# Shaping an antibody against a Fis-like protein

The target was a putative Fis-like DNA-binding protein from Gammaproteobacteria. Its binding site combined hydrophobic and acidic helical surfaces with an acidic loop.

Target sequence, possibly a single domain: MNAKVTPIIAGDTSGSEATRLKQCVREELDNYFATLDGEQPCDLHKLVMCEVEEALIRYLMEYCQENQSRVAAYLGLNRGTLRKRLMDYSISAS

Starting antibody Fv: VH: EVQLVESGGGLVQPGGSLRLSCAASGFIFNRYKIHWVRQAPGKGLEWVASILLRIDSTYYADSVKGRFTISADTSKNTAYLQMNSLRAEDTAVYYCARSPFRFFNPFSYGFDYWGQGTLVTVSS VL: DIQMTQSPSSLSASVGDRVTITCRASQSRSNRLAWYQQKPGKAPKLLIYSTSKLQSGVPSRFSGSRSGTDFTLTISSLQPEDFATYYCQQFRFKSTTFGQGTKVEIK

Predicted complex (target, then binder):
């Protein structure tokens, strides 16, 4: 069990208790490595984290009705950092 | 209606510098890679450089490493190629092109749209 | 970098002929090859991607296939408008390489 995703609680079974998010990441990485045909990956951390971060920010921008201050607060980011991410991901800001 | 329009080509002396621009329309950069490909007169295609803005990654052919810099300005939907220390063998038509980028299928679906090209001539 | 050996360098053929162009990759890659057509004075045009997938708007007489490290572009019935130079392209993470080109002359 990955401690960053789900805290380990007494009684958890690791193999059958993977969260849906962990399963999605595993499945997508299985597909990714199948396409590599033996070539070494590069930038994998950036690639995975950018995919997750964009999805998260897009969701919260919709949920918060494009209120950037509220989105930044929910994410625990300062407003300047959020604004840079919105530009990087080409997410409309009002 | 996808369009790529190169500009900035011209005549330059050896050792000089030139900056090419690739203005894009009809698509958003963060779902694509942008490439520069050159073709010397009467010769084949040679890949020069690529950029993936999503993760700030740039890639260069060995023939141009250290002399050329690819960059982009997402607010203008424009990519650039800064060419320094130009040599006679850099004389070519320079095309910009795009390819789809998908994280879980990272290899190109090919360069599906190309600009018209801009001529760079390096001579005394 | 990766070496691509494209053959033949040129060919002459008649309208209606079956034409075959080959690229040999120095290393096996599953579906990492594209084919382009370029007419004089024009930018290249994508024909085939992922070895065998036909790009939208490309006539069905064009097809791509693979046997081991040999990748093949086939024009099943050559037309007058198919006079052009053809390039293969292989992809890696940090680079990509075009073949040297094959000039197809009609006559």
């Amino acid at each position: 069990m990955n401690a960053k995703v789900t805290p380990i609680i007494a009684g958890d079974t690791s193999g059958s208790e993977a969260t849906r998010l962990k399963q999605c990441v595993r499945e997508e990485l299985d597909n990714y490595f199948a396409t590599l045909d033996g070539e070494q990956p590069c930038d994998l951390h950036k690639l995975v984290m950018c995919e997750v971060e964009e999805a998260l920010i897009r969701y919260l921008m919709e949920y918060c009705q494009e209120n950037q201050s509220r989105v930044a607060a929910y994410l625990g980011l300062n407003r300047g950092t959020l604004r840079k991410r919105l530009m990087d991901y080409s997410i409309s800001a009002s | 209606e996808v369009q790529l329009v190169e500009s900035g080509g011209g005549l330059v002396q050896p050792g000089g510098s030139l900056r090419l621009s690739c203005a894009a329309s009809g698509f958003i950069f963060n779902r694509y890679k942008i490439h520069w490909v050159r073709q010397a007169p009467g010769k084949g295609l040679e890949w020069v450089a690529s950029i993936l803005l999503r993760i700030d990654s740039t890639y260069y052919a060995d023939s141009v490493k250290g002399r050329f810099t690819i960059s982009a300005d997402t607010s203008k939907n424009t990519a650039y190629l800064q060419m320094n220390s130009l040599r006679a063998e850099d004389t070519a038509v320079y095309y910009c092109a795009r390819s789809p980028f998908r994280f879980f299928n990272p290899f190109s679906y090919g360069f599906d749209y190309w600009g018209q090209g801009t001529l760079v001539t390096v001579s005394s | 970098d990766i070496q691509m050996t494209q053959s033949p360098s040129s060919l002459s053929a008649s309208v209606g002929d079956r034409v075959t162009i080959t690229c040999r990759a120095s290393q096996s890659r599953s579906n990492r090859l594209a084919w382009y057509q370029q007419k004089p004075g024009k930018a290249p045009k994508l024909l085939i991607y992922s070895t065998s997938k036909l790009q939208s708007g490309v006539p069905s007489r064009f097809s791509g296939s693979r046997s081991g490290t040999d990748f093949t572009l086939t024009i099943s019935s050559l037309q007058p408008e198919d006079f052009a130079t053809y390039y293969c392209q292989q992809f890696r993470f940090k680079s990509t390489t075009f073949g040297q080109g094959t000039k197809v002359e009609i006559k």

All structures were computed, as was every judgment that binding rose, fell or held steady; nothing was measured. Numbering is sequential along each chain, and antibody residues carry the label VH or VL.

In the starting model, VH Phe103 rested on target Tyr32, Leu44, Leu47, Val48 and Glu51, while VH Arg54 formed salt bridges with target Glu51 and Glu54. At the loop, VH Ser57 hydrogen-bonded to target Asp43 and VL Arg32 paired with target Glu39. Each design was compared with the parent sequence, meaning the best so far.

## The helical face and acidic loop

In silico, VH phenylalanine 101 to isoleucine with VL phenylalanine 93 to tyrosine left predicted affinity about the same. VH Ile101 lost the contact with target Leu47. VL Tyr93 kept a backbone hydrogen bond to target Glu39 but traded broad packing for contact and a hydrogen bond with target Cys42. Gains and losses may have cancelled, and neither mutation was kept.

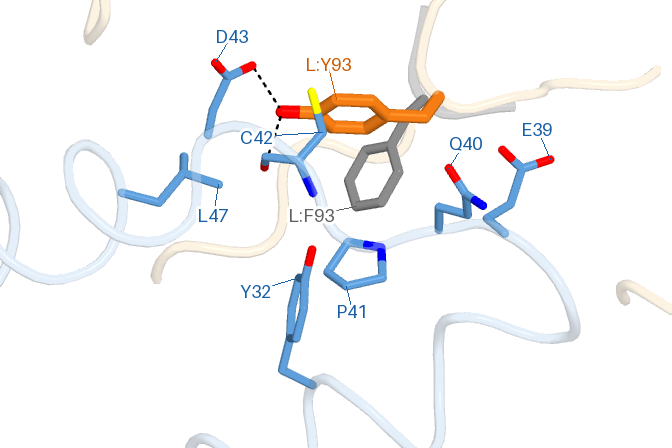
VL phenylalanine 93 to tyrosine near target Glu39 and Cys42, with the old side chain gray, the new one orange and target residues blue. Each close-up shows one of several predicted models, with close polar atoms joined by dashes; the description keeps to bonds found in a majority of the models.

The bottom line on VH asparagine 105 to arginine was no appreciable change in predicted binding. Neither side chain engaged the target consistently, so the added charge had no evident partner. The parent sequence stood.

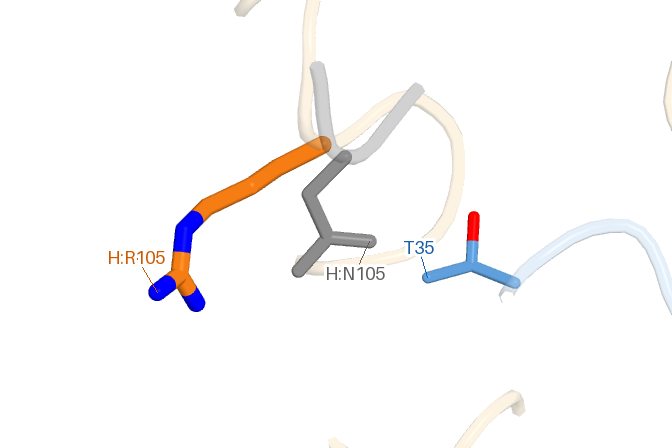
VH asparagine 105 to arginine, with target Thr35.

For VL arginine 29 to lysine, the computed verdict was an equivalent binder. Arginine had only grazed target Asp37 and Glu39. Lysine preserved the charge and hydrogen-bonded to Asp37 through its backbone, but was not adopted.

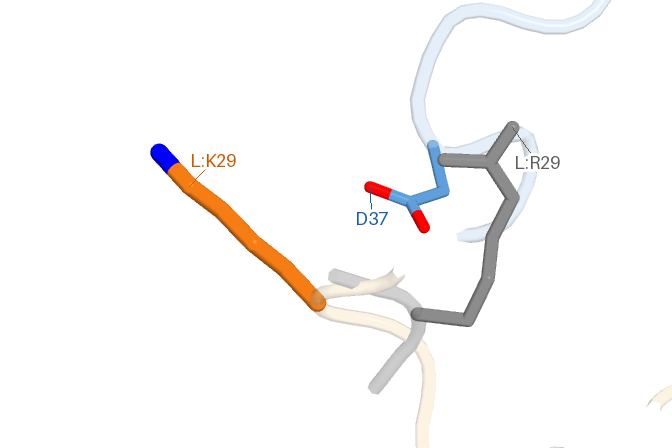
VL arginine 29 to lysine beside target Asp37, with the old binder overlaid on the new pose.

## CDR-H1, CDR-H2 and CDR-L1

Modelling suggested that VH asparagine 30 to phenylalanine with VL serine 28 to phenylalanine would not alter affinity. VH Phe30 lay against target Asp88 and Tyr89, which asparagine had only brushed, and VL Phe28 newly skimmed target Asp37. Meanwhile, VH Arg54 lost its hydrogen bond to the backbone of target Cys50. Both mutations were dropped.

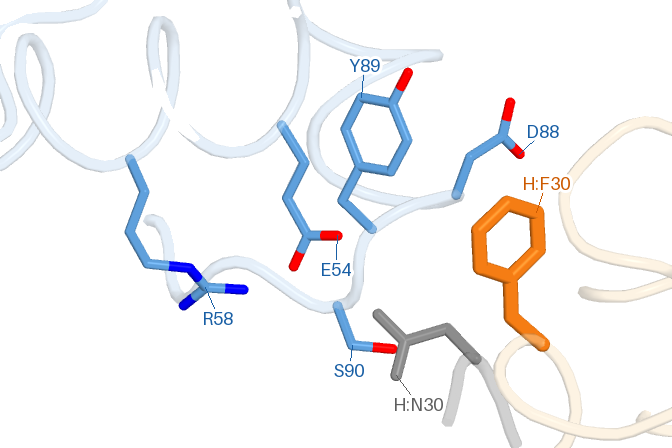
VH asparagine 30 to phenylalanine, with target Asp88, Tyr89 and Ser90.

On balance, VH asparagine 30 to serine left predicted binding unaffected. The hydroxyl turned a glancing contact into a hydrogen bond with target Ser90, while VL Phe93 lost touch with target Tyr32. A new hydrogen bond thus did not guarantee a gain, and the parent sequence remained.

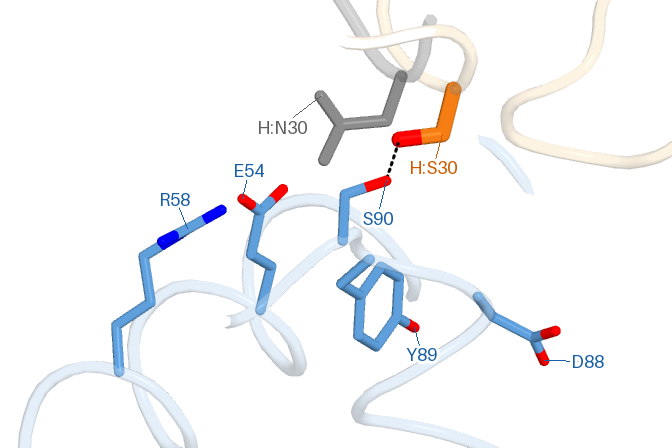
VH asparagine 30 to serine, with target Asp88, Tyr89 and Ser90.

The design combining VH serine 57 to phenylalanine with VL arginine 29 to lysine was predicted to be a severely impaired binder. It could not be placed reliably on the target, so its contacts were unknown. Because the lysine alone had been neutral, VH Phe57 was the likely cause: its ring could not replace serine's hydrogen bond to target Asp43 and may have crowded the loop. The design was discarded.

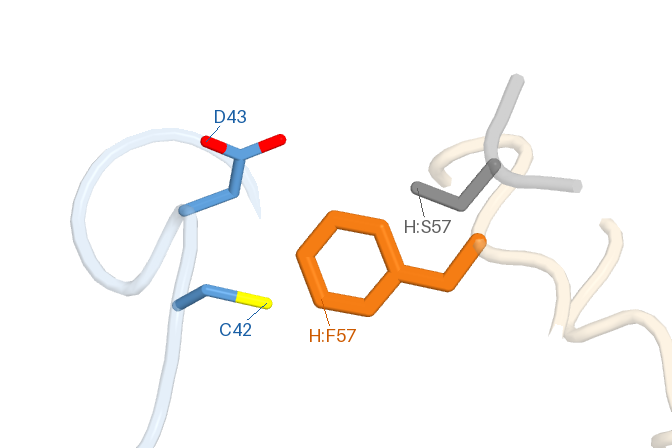
VH serine 57 to phenylalanine, with target Cys42 and Asp43.

## CDR-H3 and the surrounding loops

In silico, VH phenylalanine 104 to leucine with VH serine 108 to arginine raised predicted affinity. Leucine leaned on target Glu28 as phenylalanine had, and neither residue at VH 108 made a lasting contact, so the contacts did not explain the gain. A better fit or long-range attraction to the acidic surface was possible, but neither mutation was tested alone. Both entered the parent sequence.

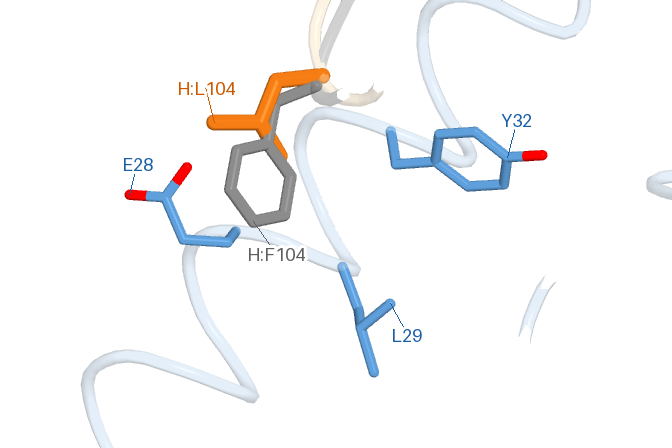
VH phenylalanine 104 to leucine, with target Glu28, Leu29 and Tyr32.

The net result of VH asparagine 105 to arginine with VL arginine 92 to phenylalanine was improved predicted binding. Where asparagine had grazed target Thr35, VH Arg105 formed a salt bridge with target Glu28. VL Phe92 lay against target Glu39, like the arginine before it. VH Arg105 had earlier been neutral and unpaired, so its new neighbours may have helped it reach the acid, although VL Phe92 could also have supplied the gain. Both were carried forward.

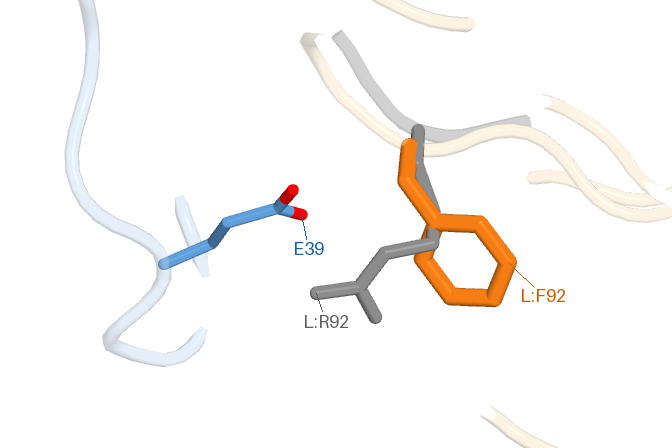
VL arginine 92 to phenylalanine, with target Glu39.

For VH phenylalanine 107 to proline with VL serine 30 to asparagine, the modelled verdict was an equivalent binder. Proline gave up a faint contact with target Glu39, while VL Asn30 met target Asp37, which serine had not held in this parent. VH Pro106 shifted from target Tyr32 to Thr35. Neither mutation was retained.

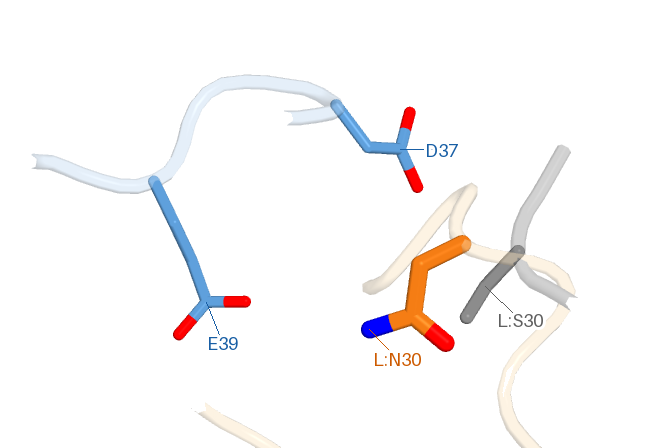
VL serine 30 to asparagine, with target Asp37 and Glu39.

Calculations indicated that VH asparagine 30 to isoleucine with VH phenylalanine 103 to isoleucine would sharply lower affinity. In this parent, VH Asn30 hydrogen-bonded to target Ser90 and the Asp88 backbone, bonds a hydrocarbon side chain could not make. VH Ile103 still touched target Leu47 and Glu51 but no longer Val48. Earlier tolerance at VH 30 made the lost ring a plausible cause, though the effects were not separated. The parent sequence stood.

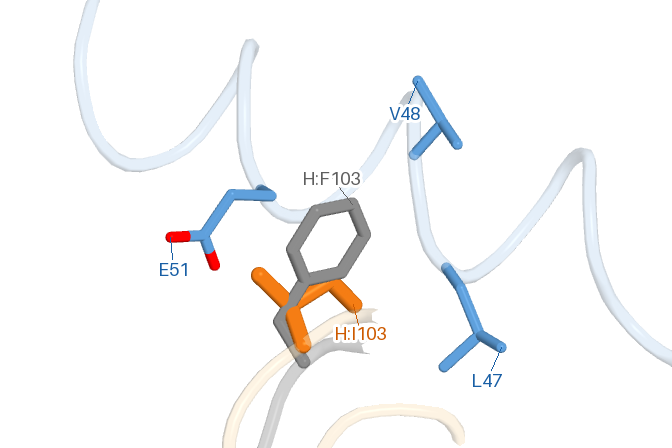
VH phenylalanine 103 to isoleucine, with target Leu47, Val48 and Glu51.

The bottom line on VH arginine 102 to proline was much poorer predicted binding. Arginine had made no stable contact, whereas proline met target Tyr32 and Leu47. However, VH Leu104 came away from target Glu28 and Tyr32, and VH Asn30 lost its bond to target Ser90. Proline's constrained backbone may have reshaped CDR-H3, and removing a positive charge may also have mattered. The mutation was rejected.

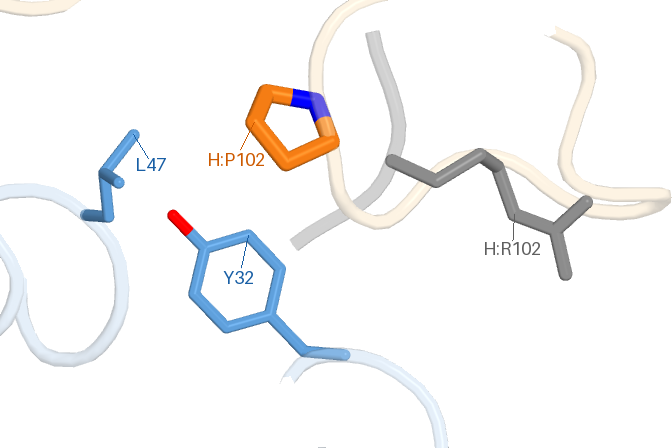
VH arginine 102 to proline near target Tyr32 and Leu47, with the old binder overlaid on the new pose.

## Around target Tyr32 and the Glu39 loop

The VL phenylalanine 93 to serine design was computed to be an improved binder. Serine gave up the ring's contacts with target Leu36 and Pro41, preserved the packing and backbone hydrogen bond at Glu39, and added a hydrogen bond to the Gln40 backbone. Elsewhere, VH Tyr59 reached target Cys42 and VH Pro106 reached target Thr35. A small polar residue may have suited the loop's exposed backbone while letting nearby residues settle. VL Ser93 joined the parent sequence.

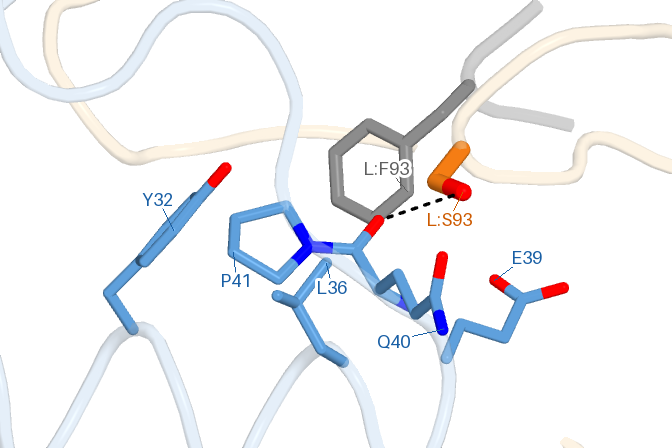
VL phenylalanine 93 to serine, with target Leu36, Glu39, Gln40 and Pro41.

In silico, VH leucine 104 to threonine with VH proline 106 to valine greatly lowered predicted affinity. Threonine stayed against target Glu28 and added a hydrogen bond to it, but lost Tyr32. Valine kept neither of proline's contacts with target Tyr32 and Thr35. Lost nonpolar packing or loop rigidity probably outweighed the new bond, though neither mutation could be singled out. Both were dropped.

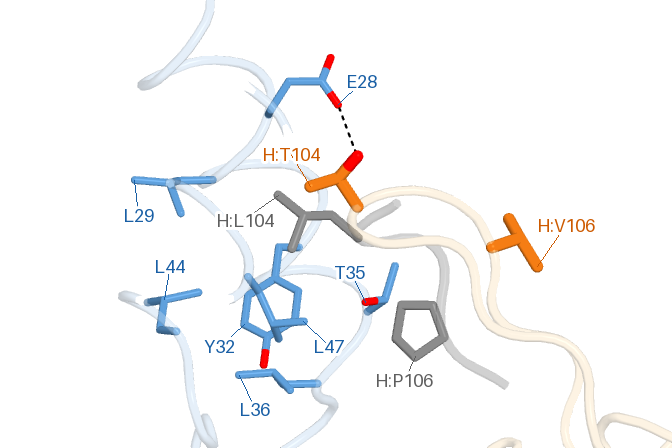
VH leucine 104 to threonine and VH proline 106 to valine, with target Glu28, Tyr32 and Thr35.

The net result of VL arginine 29 to proline with VL serine 93 to tyrosine was far poorer predicted binding. In this parent, VL Arg29 formed a salt bridge with target Glu39; proline made no lasting contact. VL Tyr93 rested on target Gln40 without serine's hydrogen bonds. Both positions thus let go of target Glu39, a plausible reason for the decline. The parent sequence was unchanged.

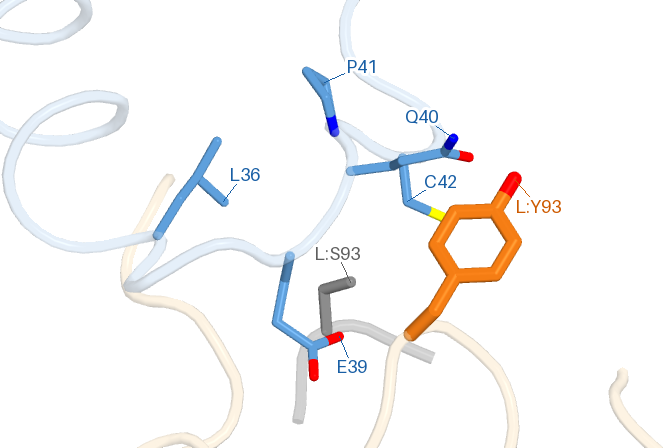
VL serine 93 to tyrosine, with target Glu39, Gln40 and Pro41.

For VH tyrosine 59 to histidine with VL serine 93 to leucine, the computed verdict was an equivalent binder. Histidine only brushed target Cys42, where tyrosine had packed. Leucine lost the bond to target Gln40 but kept the backbone bond to Glu39 and reached Leu36 and Pro41. VH Arg31 also exchanged its proximity to the like-charged target Arg58 for a salt bridge with Glu54. These changes may have offset one another, and neither mutation was kept.

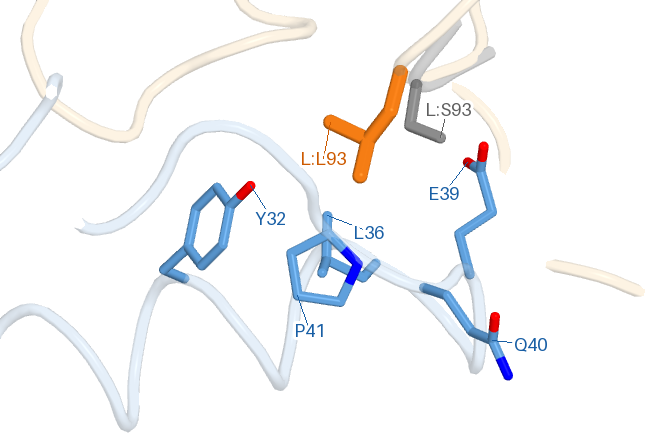
VL serine 93 to leucine, with target Leu36, Glu39 and Pro41.

## The whole interface

The best design carried VH Leu104, Arg105 and Arg108 with VL Phe92 and Ser93. It was predicted to bind far better than the starting antibody, and its interface was modelled with confidence.

Final sequence: VH: EVQLVESGGGLVQPGGSLRLSCAASGFIFNRYKIHWVRQAPGKGLEWVASILLRIDSTYYADSVKGRFTISADTSKNTAYLQMNSLRAEDTAVYYCARSPFRFLRPFRYGFDYWGQGTLVTVSS VL: DIQMTQSPSSLSASVGDRVTITCRASQSRSNRLAWYQQKPGKAPKLLIYSTSKLQSGVPSRFSGSRSGTDFTLTISSLQPEDFATYYCQQFFSKSTTFGQGTKVEIK

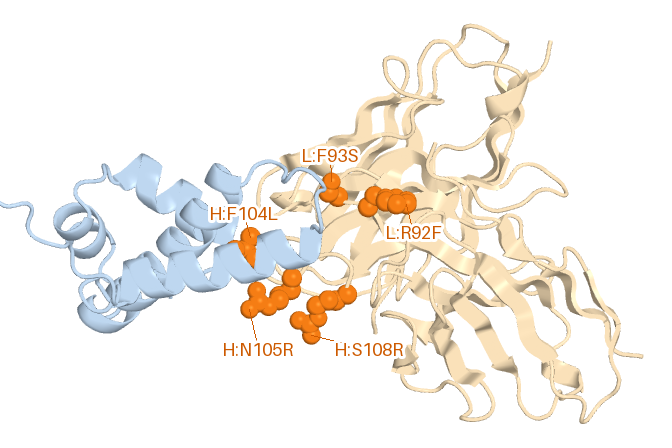
The final complex, with the target pale blue, the binder pale orange and side chains that differ from the start as orange spheres.

On the helices, the predictions favored nonpolar packing: an aromatic VH Phe103 over target Leu47 and Val48, and VH Leu104 and Pro106 against target Tyr32. Around that patch, the favored design matched acids with arginines, pairing VH Arg54 with target Glu51 and Glu54, VH Arg105 with target Glu28, and VL Arg29 and Arg32 with target Glu39.

Along the target loop, the predictions favored small hydrogen-bonding residues at VH 57 and VL 93, although leucine at VL 93 was tolerated in one paired design. They disfavored a bulky ring at VH 57, proline at VH 102, and combinations that removed the VH 103 ring, pulled both VH 104 and 106 off target Tyr32, or loosened the hold of VL on target Glu39.